The target is ribosome-binding factor A, from an unclassified Planctomycetota bacterium.

Target sequence: MRVSRLLKQAISSVLQSELSDPRMGFVTVVKVEPASDLKSAKVYVSVLGEEPVSNLTMRALTHAAGFVRRSVGRLVTLKNVPTLEFVRDDSVKRSVRISRIIADAVEQEQSPQEPEDP

Starting minibinder: MSEEEKQKKLEKFLEKEIKAYVKSIVKLRKFIKEGKLTKEIYEYYKKKFKKLKKEVKKAKKKVGPPSEEIQLMFEVIKQLDQQKKELLEKKKKQ

Computed backbone of the complex, before any changes:
Amino acid sequence: MRVSRLLKQAISSVLQSELSDPRMGFVTVVKVEPASDLKSAKVYVSVLGEEPVSNLTMRALTHAAGFVRRSVGRLVTLKNVPTLEFVRDDSVKRSVRISRIIADAVEQEQSPQEPEDP
Amino acid sequence: MSEEEKQKKLEKFLEKEIKAYVKSIVKLRKFIKEGKLTKEIYEYYKKKFKKLKKEVKKAKKKVGPPSEEIQLMFEVIKQLDQQKKELLEKKKKQ
Repeated sequence: MRVSRLLKQAISSVLQSELSDPRMGFVTVVKVEPASDLKSAKVYVSVLGEEPVSNLTMRALTHAAGFVRRSVGRLVTLKNVPTLEFVRDDSVKRSVRISRIIADAVEQEQSPQEPEDP
Repeated sequence: MSEEEKQKKLEKFLEKEIKAYVKSIVKLRKFIKEGKLTKEIYEYYKKKFKKLKKEVKKAKKKVGPPSEEIQLMFEVIKQLDQQKKELLEKKKKQ
């Protein structure tokens, strides 16, 4: 469906460029399911990271849904951009080990005393 | 080398790859947010991610059916690669 693909690309771009809060986990838009009337759309997201970070990220996305919708409206030529509901996609199994690897790597790069690569 | 040893070696390699992806994405986002993404820094990260992707692809060809944990690591790397593409493609158009 072209509307779903268009929305997925636009939403992903907004999340990467306009909601780059370092406290948020790594968010990937898995799919977008517009309602049949195109007035609303469910945005399924995968959040990488440990449970506290993933919960915080989902709350932040929910609070920013209006901002994301407005920003998407500037990127696409749809007559009416649907309202967005962010839903956590749990189809990919969670790994405690992988979540820890990600969290440690993020912490290392957010340390203000650490020398940085270019 | 036993199959168990091959799986452990691959897990260690993929852990290293995940760390490299995450660290690079965090730094790239910071450069973008602060307006410090020069052409030289952009090209450095573009080359770095291209190398990381090649190494993961090579490792995937060398292993048979992956364990559940290795499959999850490949899926995580795929998601990280998509995020990097979105960051770099947007800046390329600027």

Every structure and outcome here comes from computation, and none has been measured in an experiment.

## Step 1

The E15Y + Q79Y variant, set against the starting design, is predicted to be a far weaker binder. In the starting design, binder E15 forms a salt bridge with target R97, and binder Q79 hydrogen-bonds to target S46. Tyrosine removes the charge from one site and adds bulk to both. The variant cannot be placed reliably on the target, so we cannot tell which change matters.

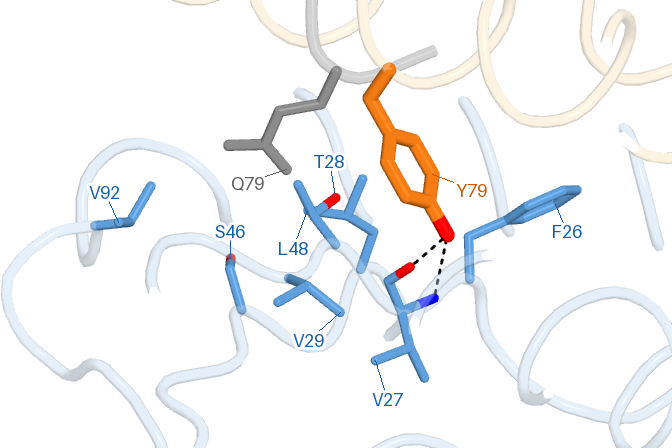
Q79Y near target T28, S46 and L48, with the old side chain gray, the new one orange and target residues blue. These views use one predicted model apiece and draw its polar contacts as dashes; some don't hold up in repeat predictions, and the text doesn't count them.

## Step 2

Next we make V26I + L80F, and predicted binding improves. On the binder's first helix, V26 touches only target E109, while isoleucine also reaches F26 and V106. On its third helix, phenylalanine keeps leucine's contacts with target F26 and L48 and adds I102. Larger hydrophobic side chains plausibly fill this nonpolar patch better, though neither is tested alone. Both go forward into our best design so far, the incumbent.

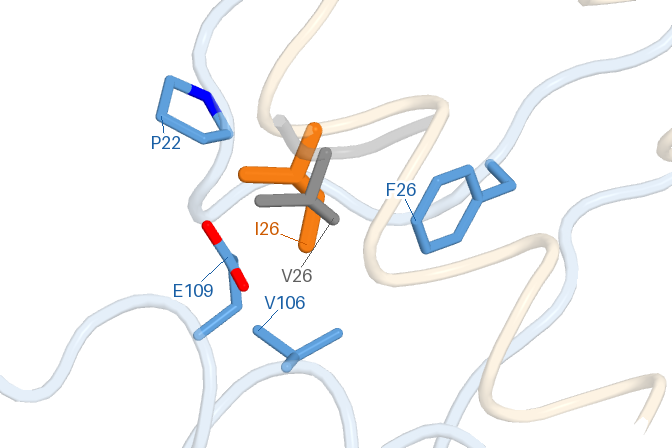
V26I beside target F26, V106 and E109.

## Step 3

In the F31I variant, modelled recognition of the target is essentially intact. Binder F31 rests against P118, the target's last residue, and isoleucine makes no lasting contact. That touch at the end of the chain seems to be worth little. With nothing gained, we keep F31.

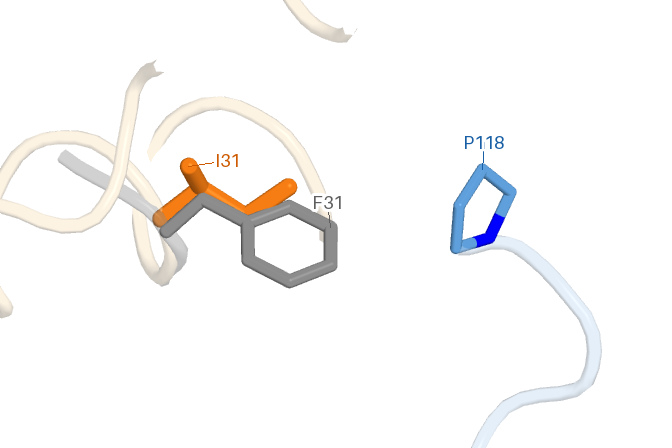
F31I near target P118.

## Step 4

Consider E15M + K23H + Y44W + E68F, which worsens predicted binding sharply. In the incumbent, binder E15 and E68 form salt bridges with target R97 and K93, binder K23 hydrogen-bonds to target Q108, and binder Y44 has no regular partner. Losing those charge pairs could be costly, but the variant's position on the target is too uncertain to show what happens. The incumbent stays.

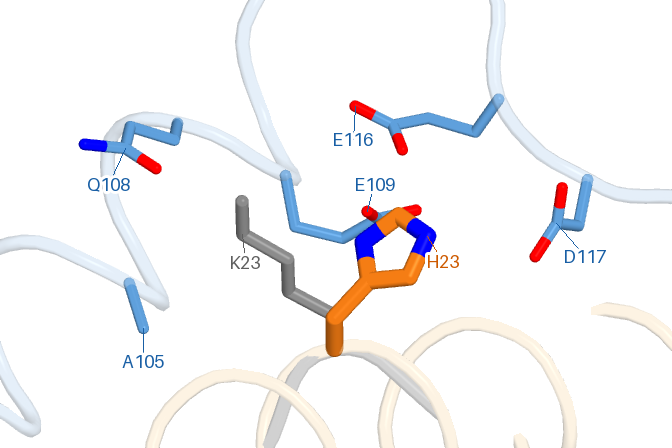
K23H near target A105, Q108 and E109, with the variant laid onto the earlier design's pose.

## Step 5

The K90I variant, compared with the incumbent, is expected to be a stronger binder. Lysine, on the third helix, lies against target S17. Isoleucine touches both S17 and Q16, and binder E86 gains a hydrogen bond to that glutamine. Even a polar stretch of the target offers carbon atoms to lean on, which may suit a compact, uncharged side chain. We keep I90.

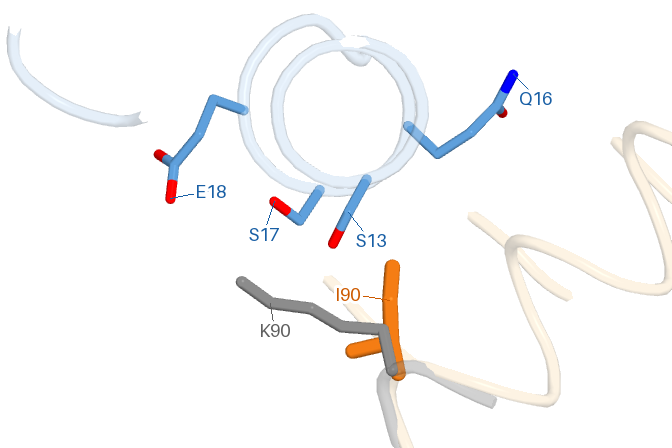
K90I beside target S13, Q16 and S17.

## Step 6

Now we change the binder by K19R + K27R + R29K + E86T, and the computed outcome is an improvement. R19 keeps its contacts with target I101 and A105. Position 27 moves its salt bridge from target D117 to E109. K29 retains the hydrogen bond to target Q16 but leaves F26. T86 gives up glutamate's hydrogen bonds and nestles against target S12, S13 and Q16. The credit cannot be divided, and all four mutations go forward.

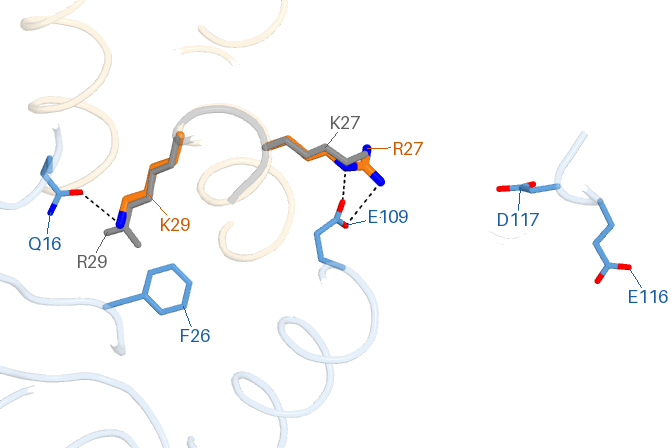
K27R + R29K with target Q16, F26, E109 and D117.

## Step 7

With V22M + Q82T, predicted recognition is much poorer. Binder V22 sits among target F26, I102, A105 and V106. Methionine loses V106, and nearby binder I26 loses target F26. Position 82 touches target T28 either way. That points, tentatively, to a long side chain disturbing a spot that fits valine closely. We keep neither mutation.

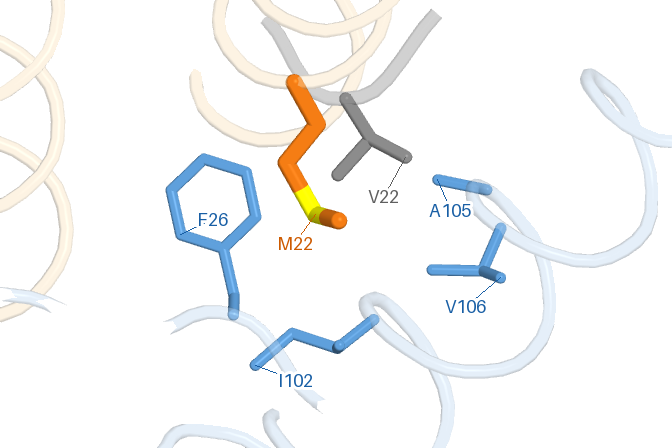
V22M among target F26, I102, A105 and V106.

## Step 8

Take R19K + Q79E, which greatly weakens modelled binding. K19 touches the same target residues as arginine. E79 keeps the hydrogen bond to target S46 and the contact with L48, even adding V92, so the contacts do not explain the drop. One possibility is that a negative charge is costly beside these nonpolar residues. The incumbent holds.

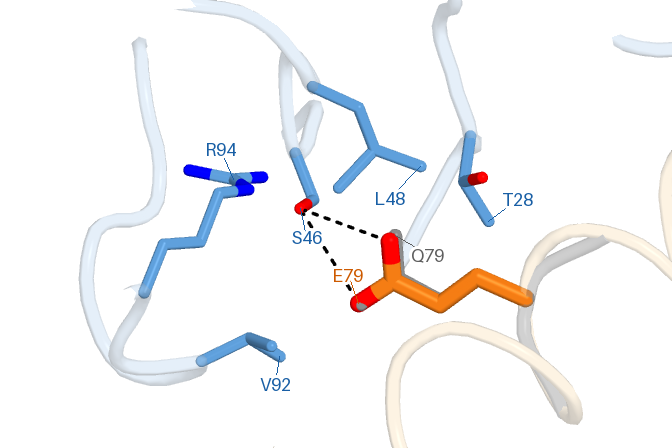
Q79E near target T28, S46, L48 and V92.

## Step 9

The R19M + M73V variant is predicted to bind more weakly than the incumbent. M19 keeps target A105 but trades I101 for D104, an acid whose charge it cannot complement. V73 still touches target I98, while binder V22 loses target V106. Looser packing along this target helix may be responsible, and we discard the pair.

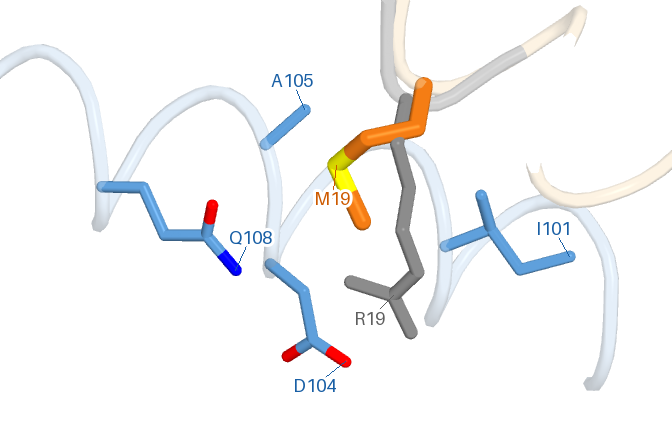
R19M beside target I101, D104 and A105.

## Step 10

We try R19H + I26N, and the expected result is a decline in binding. Histidine touches target A105 but no longer I101. Asparagine keeps target F26 and loses V106 and E109, and binder V22 loses target I102. Shorter reach at 19 and a polar amide in a hydrophobic patch are both plausible causes. R19 and I26 stay.

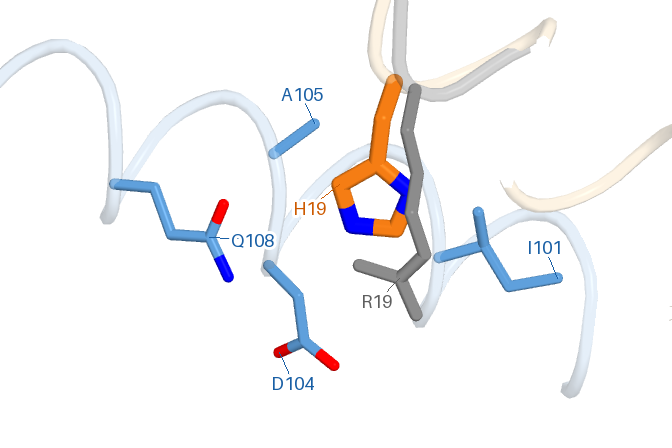
R19H beside target I101, D104 and A105.

## Step 11

In the Q79E + F80L variant, computed recognition is far poorer. Glutamate again keeps its hydrogen bond to target S46, while leucine gives up phenylalanine's contact with target I102. Both variants carrying E79 fall steeply, which casts suspicion on the charge, although each also undoes an earlier mutation. The incumbent is unchanged.

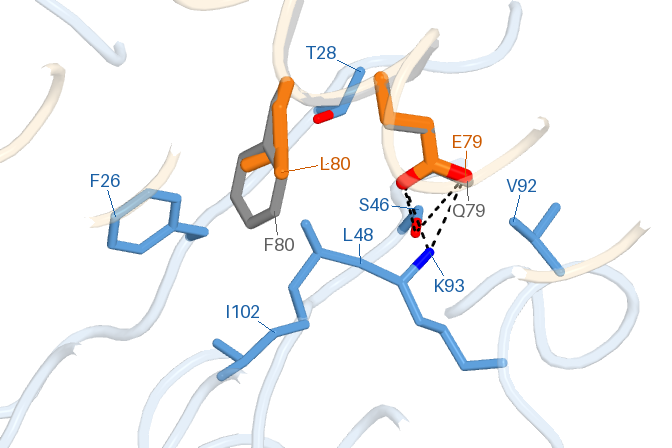
Q79E + F80L with target F26, S46, L48 and I102.

## Step 12

Consider E68Q + L72W + T86S + L87Y, which is predicted to worsen binding greatly. Q68 loses the salt bridge to target K93, and S86 lets go of target S12 and S13. W72 spreads across target K93, R94 and S95. Y87 gains a hydrogen bond to target Q16, while binder K29 loses its own. The new contacts apparently do not repay the losses, so none of this is kept.

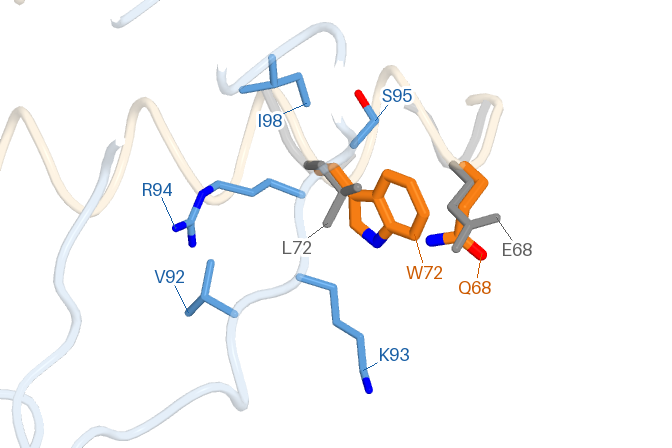
L72W + E68Q near target K93, R94 and S95.

## Step 13

Against the incumbent, V22I + F80V is a much weaker binder in the model. I22 loses target V106, just as methionine did. V80 only grazes target L48, abandoning F26 and I102. Shrinking this side chain probably leaves a gap in the hydrophobic center, though the change at 22 may contribute. We retain V22 and F80.

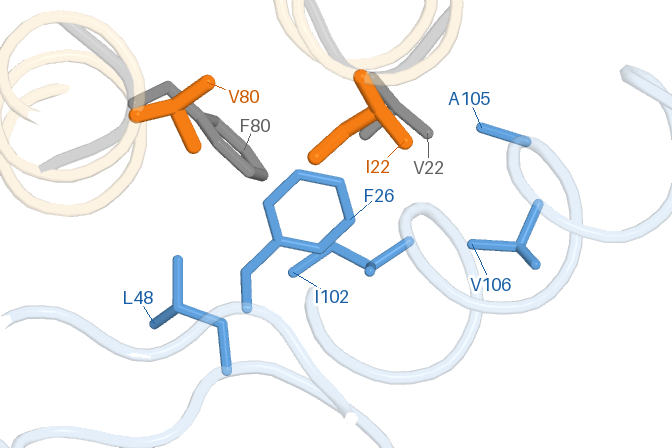
V22I + F80V with target F26, L48, I102 and V106.

## Step 14

The next change is K29A + E75M, and predicted binding falls steeply. Alanine cannot make lysine's hydrogen bond to target Q16 and hardly reaches it. Position 75 touches target V92 before and after, while binder Q79 loses target L48. Arginine and lysine at 29 both supply the hydrogen bond, so a long donor may matter, but E75M is not ruled out. The incumbent stays.

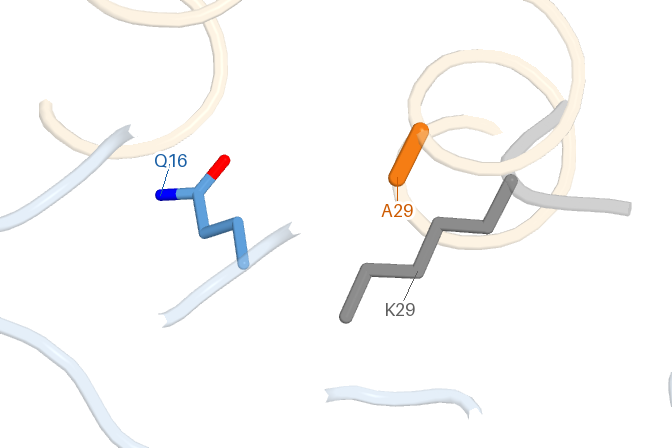
K29A near target Q16.

## Step 15

With Q83I + K91M, modelled recognition is better. Binder Q83 hydrogen-bonds to target T28 and the backbone of V27. Isoleucine gives up those bonds and fits against target Q16, F26 and T28, while binder Q79 picks up a hydrogen bond to T28. Binder K23 also gains a salt bridge to target D117. Position 91 has no lasting target contact either way, so nonpolar packing at 83 is the likelier cause, though it is not isolated. Both mutations go forward.

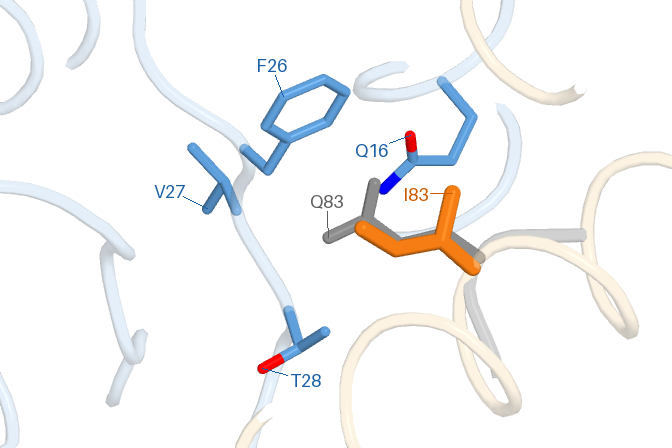
Q83I against target Q16, F26, V27 and T28.

## Step 16

Now take R27K + I83H, which lowers predicted binding. In the incumbent, binder R27 forms salt bridges with target E109 and D117, whereas lysine merely touches E109. H83 hydrogen-bonds to target Q16, T28 and the V27 backbone. Those bonds may only replace ones the target would make with water, and the lost salt bridges could also explain the decline. We keep R27 and I83.

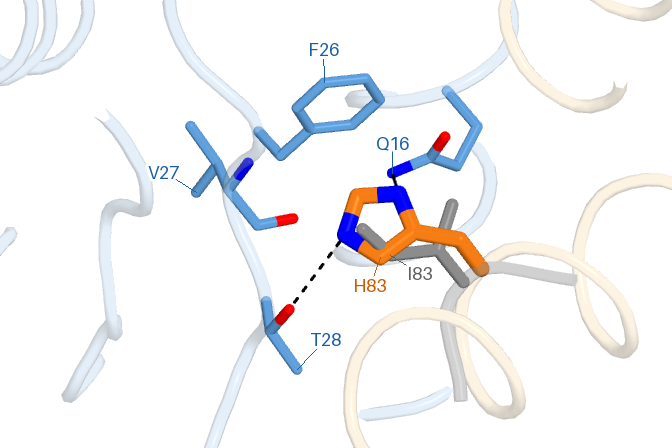
I83H against target Q16, F26, V27 and T28.

## Step 17

The K23R + K33Y variant is predicted to bind about as well as the incumbent. R23 keeps the salt bridge to target D117 but leaves E109. Y33 retains lysine's contact with target S20, adds S17, and hydrogen-bonds to the target backbone at Q16 and L19. These additions bring no clear net benefit, and the incumbent stands.

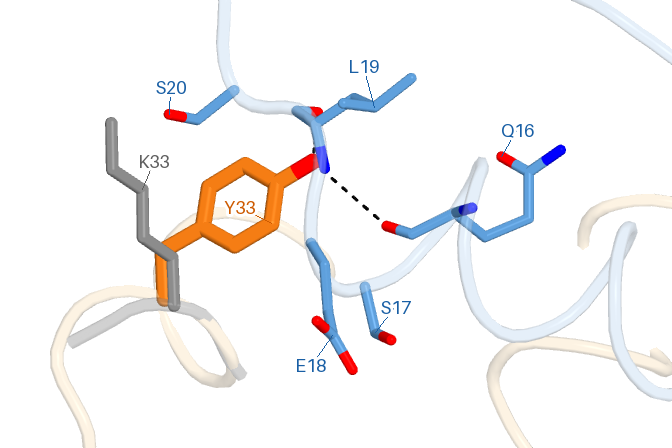
K33Y near target Q16, S17, L19 and S20.

## What this target wants

The best design is the one from step 15. It carries K19R + V26I + K27R + R29K + L80F + Q83I + E86T + K90I + K91M, and is predicted to bind far better than the start, with a confidently modelled interface.

Final sequence: MSEEEKQKKLEKFLEKEIRAYVKSIIRLKKFIKEGKLTKEIYEYYKKKFKKLKKEVKKAKKKVGPPSEEIQLMFEVIKQFDQIKKTLLEIMKKQ

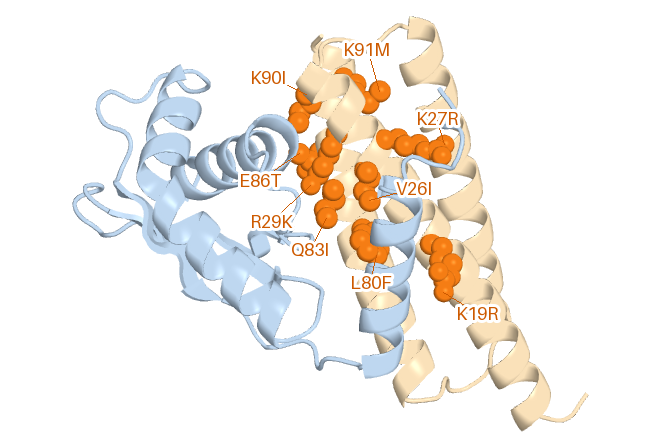
The final complex, with the target pale blue, the binder pale orange and side chains that differ from the start as orange spheres.

The predictions favor a closely fitted hydrophobic center, where the binder's first and third helices cover target F26, L48, I102 and V106. That means a small valine at binder position 22, isoleucines at 26 and 83, and a large phenylalanine at 80. Further along the third helix, compact, uncharged T86 and I90 suit the target surface from S12 to S17.

Around that center, they favor complementary charges: binder E11 and E15 facing target R97, binder E68 facing target K93, and binder R19, K23 and R27 facing the target's acidic D104, E109 and D117. They also favor a long hydrogen-bond donor at binder 29 for target Q16, and neutral glutamine at binder 79 for target T28 and S46.

They argue against enlarging 22, shrinking 80, making 26 polar, putting glutamate or tyrosine at 79, and stripping away salt bridges, although those warnings all come from combined mutations. Extra hydrogen bonds or contacts at the rim do not by themselves promise better predicted binding.